# Shaping a nanobody against an AsnC family regulator

The target is an AsnC family transcriptional regulator from Rhodobacterales, possibly just one domain of it. The binder is a 124-residue nanobody.

Target sequence: MQCVFIQLQCEIGKTYDVAEAIVFREFHSEIYSTSGNFDLLIKAYVPDGDDIGRFVDVNLSGIDGIVRSYTTLTFKAF

Starting nanobody: QVQLVESVGGLVQPGDSLRLSCAASGPGVSRYSMAWFRQVPGKEREFVSHINWNGKTDYADSVEGRFTISRDSAKRTVYLQMNTLAPEDTAAYYCAAFQLKVDGNPIGKADESWGQGTLVTVSS

Structure prediction before any mutation:
């Protein structure tokens, strides 16, 4: 499993609707509301051998209210 | 916490339609978002669709355009209209209800409830 963090910028007024869609889709390990340039932070585990970009794309596809996403890969947990 | 009772599923042929219902009871049921999931034995459960408390809907890519989630005006019953059914839609279908838990970190589920599941079989 590869740990990734996905940050989402949401349309004004849609952050909780987006968070709810993600919680129902159940691809996340944890999800947080955040301050700053992004509204949501998602921790997820991608199966080894899977395309990370496609995993993110498939699991976010069709959710209304996402302006942009940014995925951070991890190399090692300390 | 709400209680959920699904309708009886069915055996249908490819191309057929079927409508599932899920009756919810309990305090505050109108404030819950409701959803359908499905599970093939030996696989992880799969999100199908949800409808939130204000009527906004979401669908998995695999069912969008074929399935429609709806909720009655009293918000006690959620429906799944399944059109153009195919053998890959064969699964146990589960109704679920919960609220987002946003009063702490991380965001999670509160008052989560599940139906017992109902089998839908589309002949191959």
């Amino acid at each position: 499993m590869q740990c990734v963090f996905i940050q989402l910028q949401c349309e004004i007024g849609k952050t909780y609707d987006v968070a709810e869609a993600i919680v129902f889709r159940e691809f996340h390990s944890e999800i947080y509301s955040t301050s700053g340039n992004f509204d949501l932070l998602i921790k997820a585990y991608v199966p080894d051998g899977d395309d990370i970009g496609r995993f993110v794309d498939v699991n976010l596809s069709g959710i209304d209210g996402i302006v942009r996403s940014y995925t951070t890969l991890t190399f090692k947990a300390f | 916490q709400v209680q959920l009772v699904e309708s009886v599923g069915g055996l249908v042929q490819p191309g057929d339609s079927l409508r599932l219902s899920c009756a919810a009871s309990g305090p505050g049921v109108s404030r819950y978002s409701m959803a359908w999931f499905r599970q093939v034995p030996g696989k992880e459960r799969e999100f199908v669709s949800h409808i939130n408390w204000n009527g906004k809907t979401d669908y998995a890519d695999s069912v969008e355009g074929r399935f429609t989630i709806s909720r009655d005006s009293a918000k006690r019953t959620v429906y799944l209209q399944m059109n153009t059914l195919a053998p890959e839609d064969t699964a146990a279908y589960y109704c679920a209800a919960f609220q987002l838990k946003v009063d702490g970190n991380p965001i999670g589920k509160a008052d989560e409830s599940w139906g017992q599941g109902t089998l839908v079989t589309v002949s191959s």

The target's site spans a helical stretch from Tyr16 to Arg25, the adjoining Glu26, a strand from Glu30 to Ser33, and a loop from Ser61 to Asp64. Numbering runs sequentially along each chain, rather than by an antibody scheme.

All structures and outcomes here are computer predictions, not measurements. Each variant is made from the running best, initially the starting nanobody, and compared with it. Substituted residues always belong to the nanobody, and the partners they touch belong to the target.

## The helix face and its neighboring strand

What do H50K, K56G, F98W and N105F do together? His50 hydrogen-bonds to target Glu20 and rests on Ala21 and Phe24. Lys56 pairs with Asp17 and Asp64, Phe98 covers Val23 and Phe24, and Asn105 touches Tyr32.

The result is a large predicted loss, with no reliable binding pose. Lost polar contacts or added bulk could be responsible.

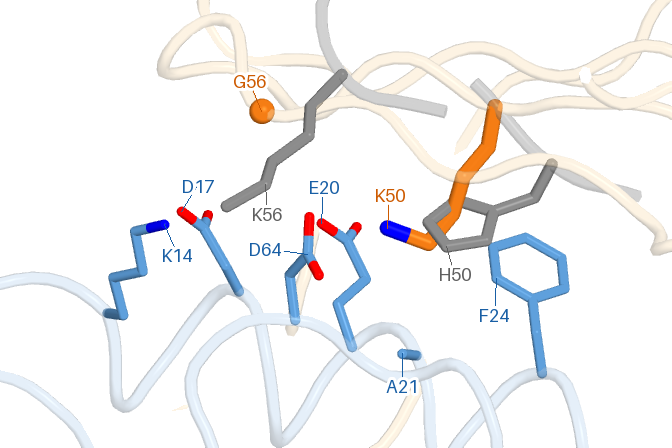
H50K and K56G near target Asp17, Glu20, Phe24 and Asp64, with old side chains gray, new ones orange and target residues blue. Only one of the repeated predictions is pictured each time, with dashes for its possible hydrogen bonds; the text counts only contacts that most of the models share.

How does a variant with S33T, D58P, F98Y and K109R fare? Nanobody Ser33 hydrogen-bonds to target Glu20, Asp58 pairs with Arg25, Phe98 lies on Val23 and Phe24, and Lys109 meets Val23 and Glu26.

It is expected to reduce affinity sharply, and its placement is uncertain. Three substitutions are conservative, but proline cannot keep the salt bridge and may strain the backbone.

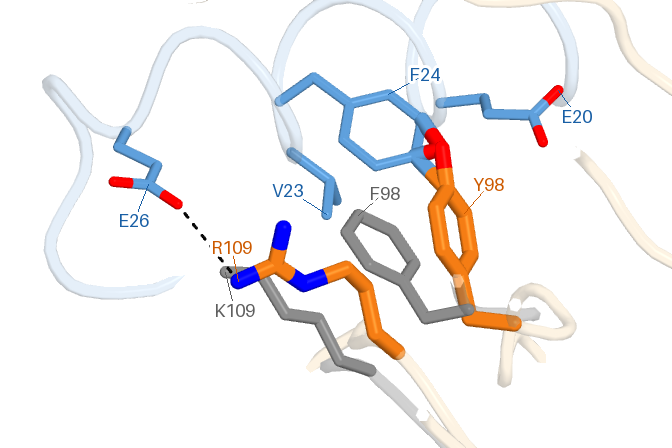
K109R and F98Y beside target Val23, Phe24 and Glu26.

What follows from F98V and P106R? Phe98 contacts target Val23 and Phe24, while Pro106 sits against Glu30 and Tyr32.

This is a predicted gain and becomes the running best. Val98 retains Phe24, Arg106 keeps both of proline's partners, and nanobody Asn105 gains a backbone hydrogen bond with target Ser33. Less bulk or a freer backbone may let CDR3 settle along the strand.

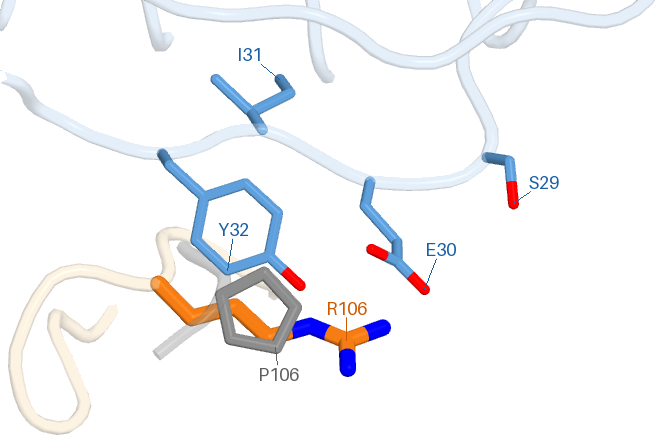
P106R beside target Glu30, Ile31 and Tyr32.

What about A35W, H50I and I107Y? Ala35 touches target Phe24, His50 bonds to Glu20, and Ile107 contacts Ala19 and pairs backbones with Ile31.

They are expected to hurt badly, and no convincing complex emerges. Two new rings may crowd the interface, while isoleucine cannot supply histidine's hydrogen bond.

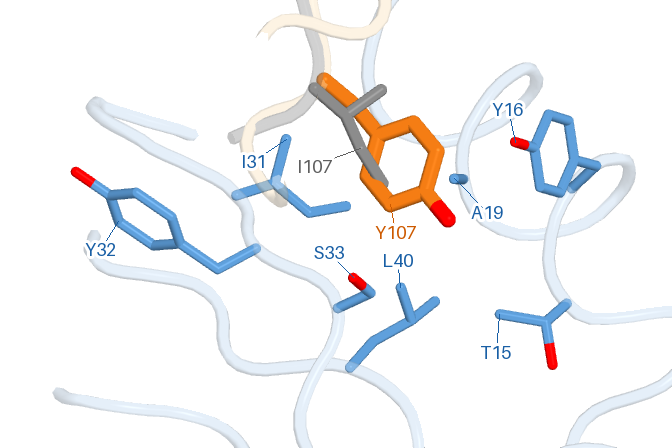
I107Y among target Tyr16, Ala19, Ile31 and Tyr32.

How do N52Y and N105I affect binding? Asn52 only grazes target Asp17 and Glu20, and Asn105 makes the backbone bond with target Ser33.

The predicted loss is large, with no dependable pose. Either site may lack room for a bulky hydrophobic group.

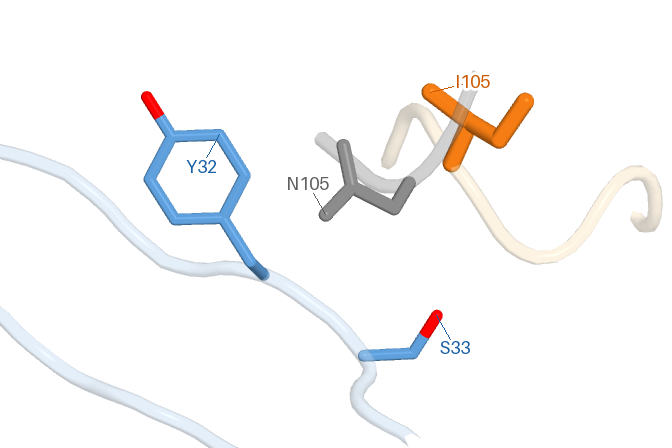
N105I next to target Tyr32 and Ser33.

What happens with S33G and N105G? Nanobody Ser33 bonds to target Glu20 and touches Phe24, while Asn105 pairs with the strand.

The pair is expected to enhance affinity and is carried forward. Gly33 gives up its hydrogen bond and makes little contact, but Gly105 keeps the backbone bond, which needs no side chain. Glycine may allow a more relaxed fit at either position.

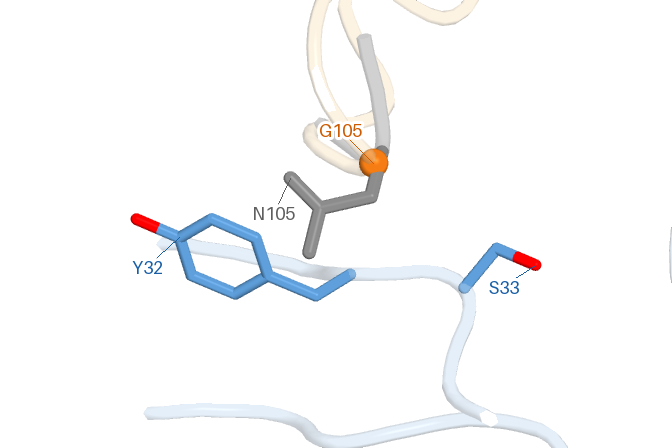
N105G next to target Tyr32 and Ser33.

## Around Val23, Phe24 and Glu26

Where do G33A and V98K lead? Gly33 brushes target Glu20 and Phe24, and Val98 rests on Phe24.

They bring a large predicted loss. Ala33 now touches both neighbors and Lys98 adds a salt bridge to Glu26, but nanobody Lys56 loses its contacts with Asp17 and Asp64. Even one methyl group at 33 might shift the fit, though the lysine could also be responsible.

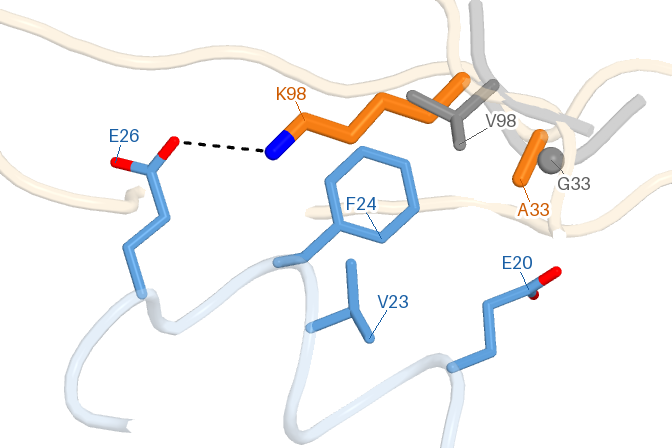
V98K and G33A near target Glu20, Phe24 and Glu26.

And N54K, V98R and K109V? Asn54 has no consistent partner, Val98 touches target Phe24, and Lys109 touches Val23.

These are expected to help, giving a new running best. Lys54 forms a salt bridge with Asp17, while Val109 hardly reaches Val23. Arg98 lies on Phe24, pairs with Glu26 and hydrogen-bonds to the Val23 backbone. Positive charge plausibly suits this acidic surface, and arginine makes a backbone contact that Lys98 lacked.

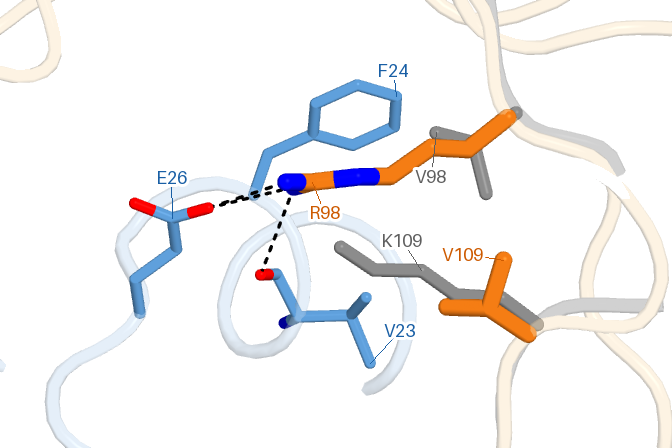
V98R and K109V beside target Val23, Phe24 and Glu26.

What is the effect of R98F with L100K? Arg98 holds those three contacts, and Leu100 lies across target Tyr16, Glu20 and Val23.

Predicted affinity falls steeply, and the pose becomes unreliable. Phenylalanine cannot make arginine's polar bonds, and lysine probably fits the partly hydrophobic patch poorly.

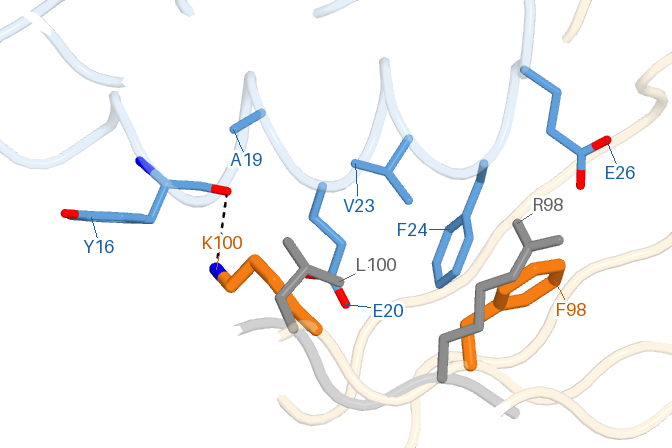
L100K and R98F near target Tyr16, Glu20, Val23, Phe24 and Glu26.

## Along the helix and the Ile63 loop

How does the combination W53S, D58N, Y59S and L100I perform? Trp53 has no stable partner, Asp58 pairs with target Arg25, Tyr59 skims Arg25, and Leu100 covers Tyr16, Glu20 and Val23.

It yields a predicted gain and takes over as the running best. Asn58 hydrogen-bonds to Arg25 and reaches Ile63, Ser59 makes a backbone hydrogen bond with Arg25, and Ser53 stays clear of the target. Ile100 keeps Glu20 and Val23, while nanobody Val102 picks up Tyr16. A closer fit around Arg25 is one plausible reason.

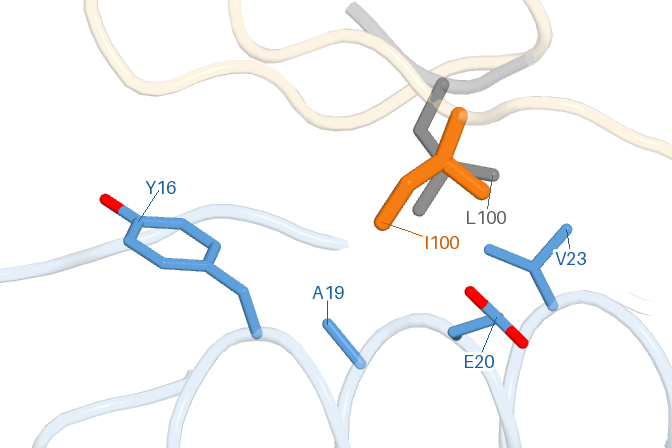
L100I against target Tyr16, Glu20 and Val23.

What comes of M34F, K54N, I100P and G105W? Met34 barely meets target Phe24, Lys54 pairs with Asp17, Ile100 touches Glu20 and Val23, and Gly105 bonds to target Ser33.

A large loss is predicted. Phe34 remains peripheral, Asn54 drops the salt bridge, Pro100 loses Val23, and Trp105 trades the backbone bond for contact with Tyr32. These losses probably add up.

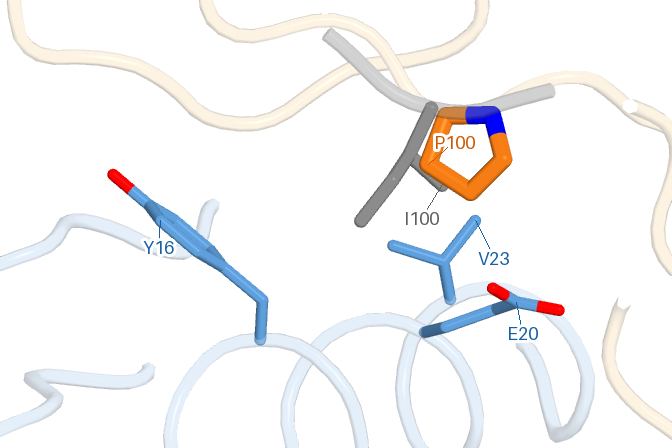
I100P near target Tyr16, Glu20 and Val23.

What do G33V, N52K, N58F and G105V change? Gly33 and Asn52 lightly touch target Glu20, Asn58 engages Arg25 and Ile63, and Gly105 pairs with the strand.

The set is expected to reduce affinity greatly, leaving no trustworthy pose. All four residues grow, so crowding is a reasonable guess.

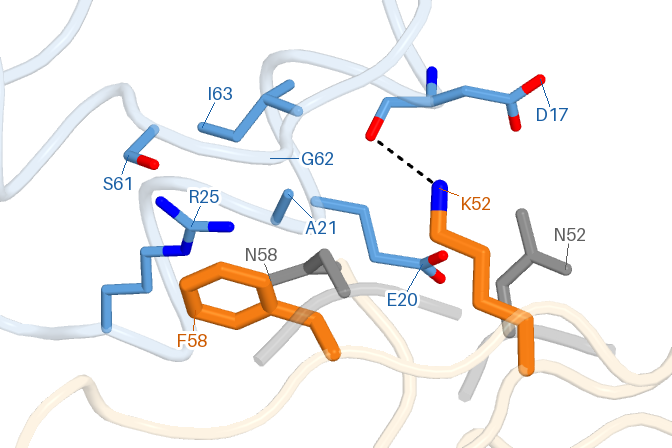
N58F and N52K near target Asp17, Glu20, Arg25 and Ile63.

How do K56I and I100L compare with the running best? Lys56 leans on target Asp64, and Ile100 on Glu20 and Val23.

Predicted affinity is essentially unchanged, so neither is kept. Ile56 just brushes Asp17, and Leu100 keeps isoleucine's partners. The two isomers appear interchangeable at 100, and Lys56 seems dispensable by this stage.

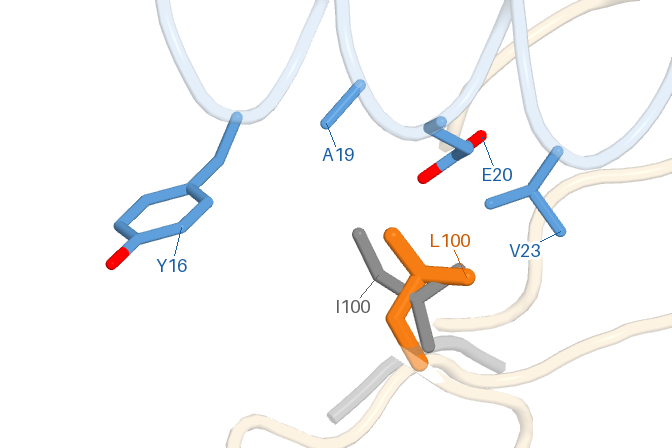
I100L against target Glu20 and Val23.

What happens under H50M and I100F? His50 bonds to target Glu20 and contacts Ala21 and Phe24, while Ile100 touches Glu20 and Val23.

This variant is expected to hurt considerably. Met50 preserves the packing but loses the hydrogen bond, and Phe100 exchanges Val23 for Tyr16. Filling histidine's space may not be enough, although the new ring could share the blame.

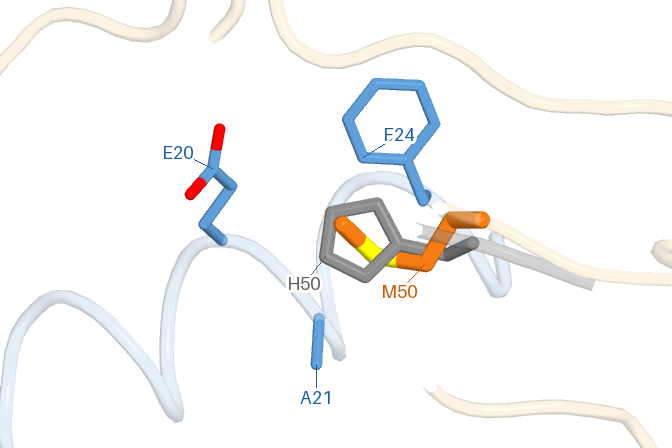
H50M beside target Glu20, Ala21 and Phe24.

What about K54R and S59L? Lys54 pairs with target Asp17, and the Ser59 backbone bonds to Arg25.

No real change is predicted, and the running best stands. Both interactions survive, presumably because arginine retains the charge and the bond at 59 does not use the side chain.

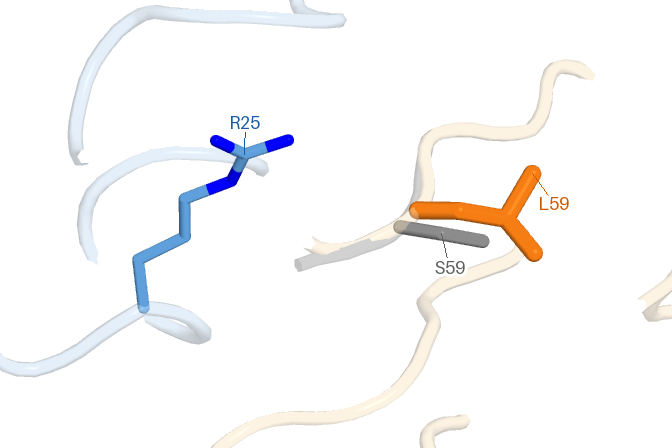
S59L beside target Arg25.

## CDR3 between helix and strand

How does R98Y with G105L fare? Arg98 engages target Val23, Phe24 and Glu26, and Gly105 bonds to target Ser33.

The predicted loss is severe, and the model cannot settle on a pose. Tyrosine forfeits the salt bridge, and leucine may obstruct the backbone pairing.

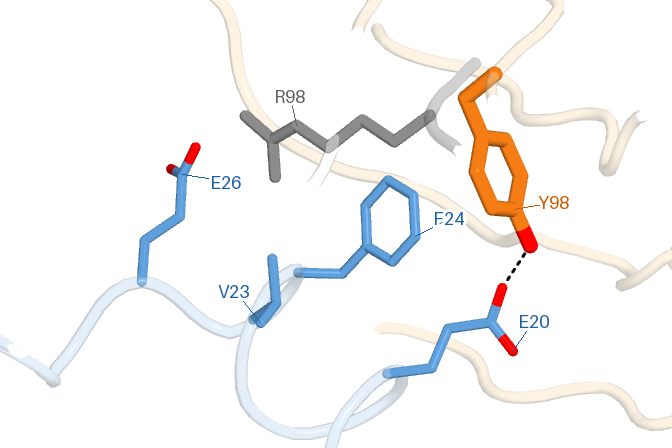
R98Y near target Val23, Phe24 and Glu26.

What do V102D and R106Y do? Val102 touches target Tyr16, and Arg106 touches Tyr32.

The predicted effect is neutral, and they are not adopted. Asp102 hydrogen-bonds to target Tyr16 and Ser33, and Tyr106 contacts Glu30 and Tyr32. The contacts do not explain why these additions bring no benefit.

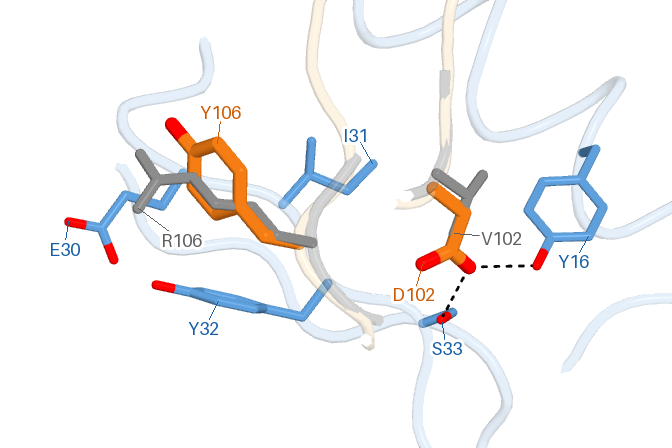
R106Y and V102D near target Tyr16, Glu30, Tyr32 and Ser33.

What results from R98L and I100M? Arg98 makes polar bonds to target Val23 and Glu26 while covering Phe24, and Ile100 meets Glu20 and Val23.

They give a predicted loss. Leu98 touches Val23 and Phe24, and Met100 extends to Tyr16 and Ala19. The wider hydrophobic contact apparently does not repay the loss of arginine's polar bonds.

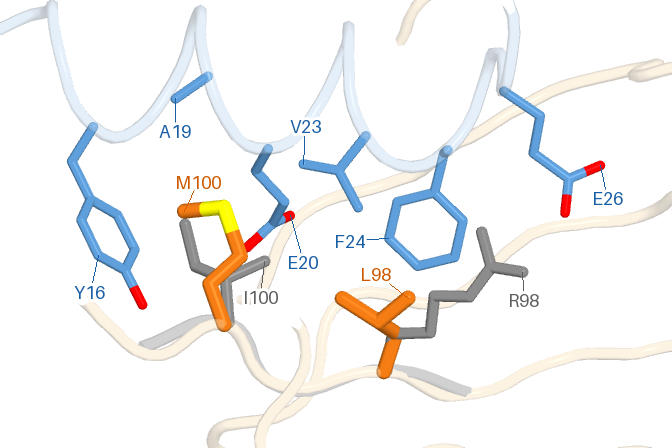
I100M and R98L near target Tyr16, Ala19, Val23, Phe24 and Glu26.

## What this target wants

The best design overall carries S33G, W53S, N54K, D58N, Y59S, F98R, L100I, N105G, P106R and K109V. It is predicted to bind far better than the starting nanobody, with a confidently modelled interface.

Final nanobody: QVQLVESVGGLVQPGDSLRLSCAASGPGVSRYGMAWFRQVPGKEREFVSHINSKGKTNSADSVEGRFTISRDSAKRTVYLQMNTLAPEDTAAYYCAARQIKVDGGRIGVADESWGQGTLVTVSS

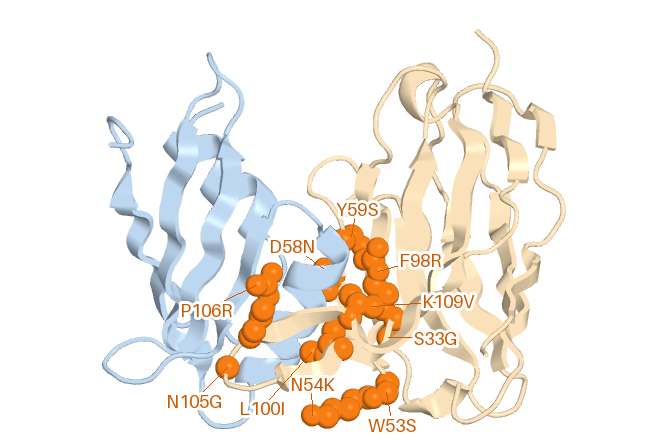
The whole final complex, with the target pale blue, the nanobody pale orange and side chains that differ from the start as orange spheres.

The predictions favor enclosing target Phe24 with nanobody Ala35, Phe37, Phe47, His50 and Arg98. Around that core, they favor polar partners for the target's charges: Lys or Arg at 54 for Asp17, His50 for Glu20, Arg45 and Arg98 for Glu26, and Asn58 for Arg25. Ile or Leu at 100 suits target Val23. Along the strand, nanobody Gly105 and Ile107 pair backbones with target Ser33 and Ile31. Positions 56, 59, 102 and 106 appear more tolerant.

The predictions argue against enlarging the glycines at 33 and 105, replacing His50, swapping Arg98 for a hydrophobic residue, or putting lysine, proline or a ring at 100. Because every variant combines substitutions, these preferences are inferences from recurring patterns rather than isolated effects.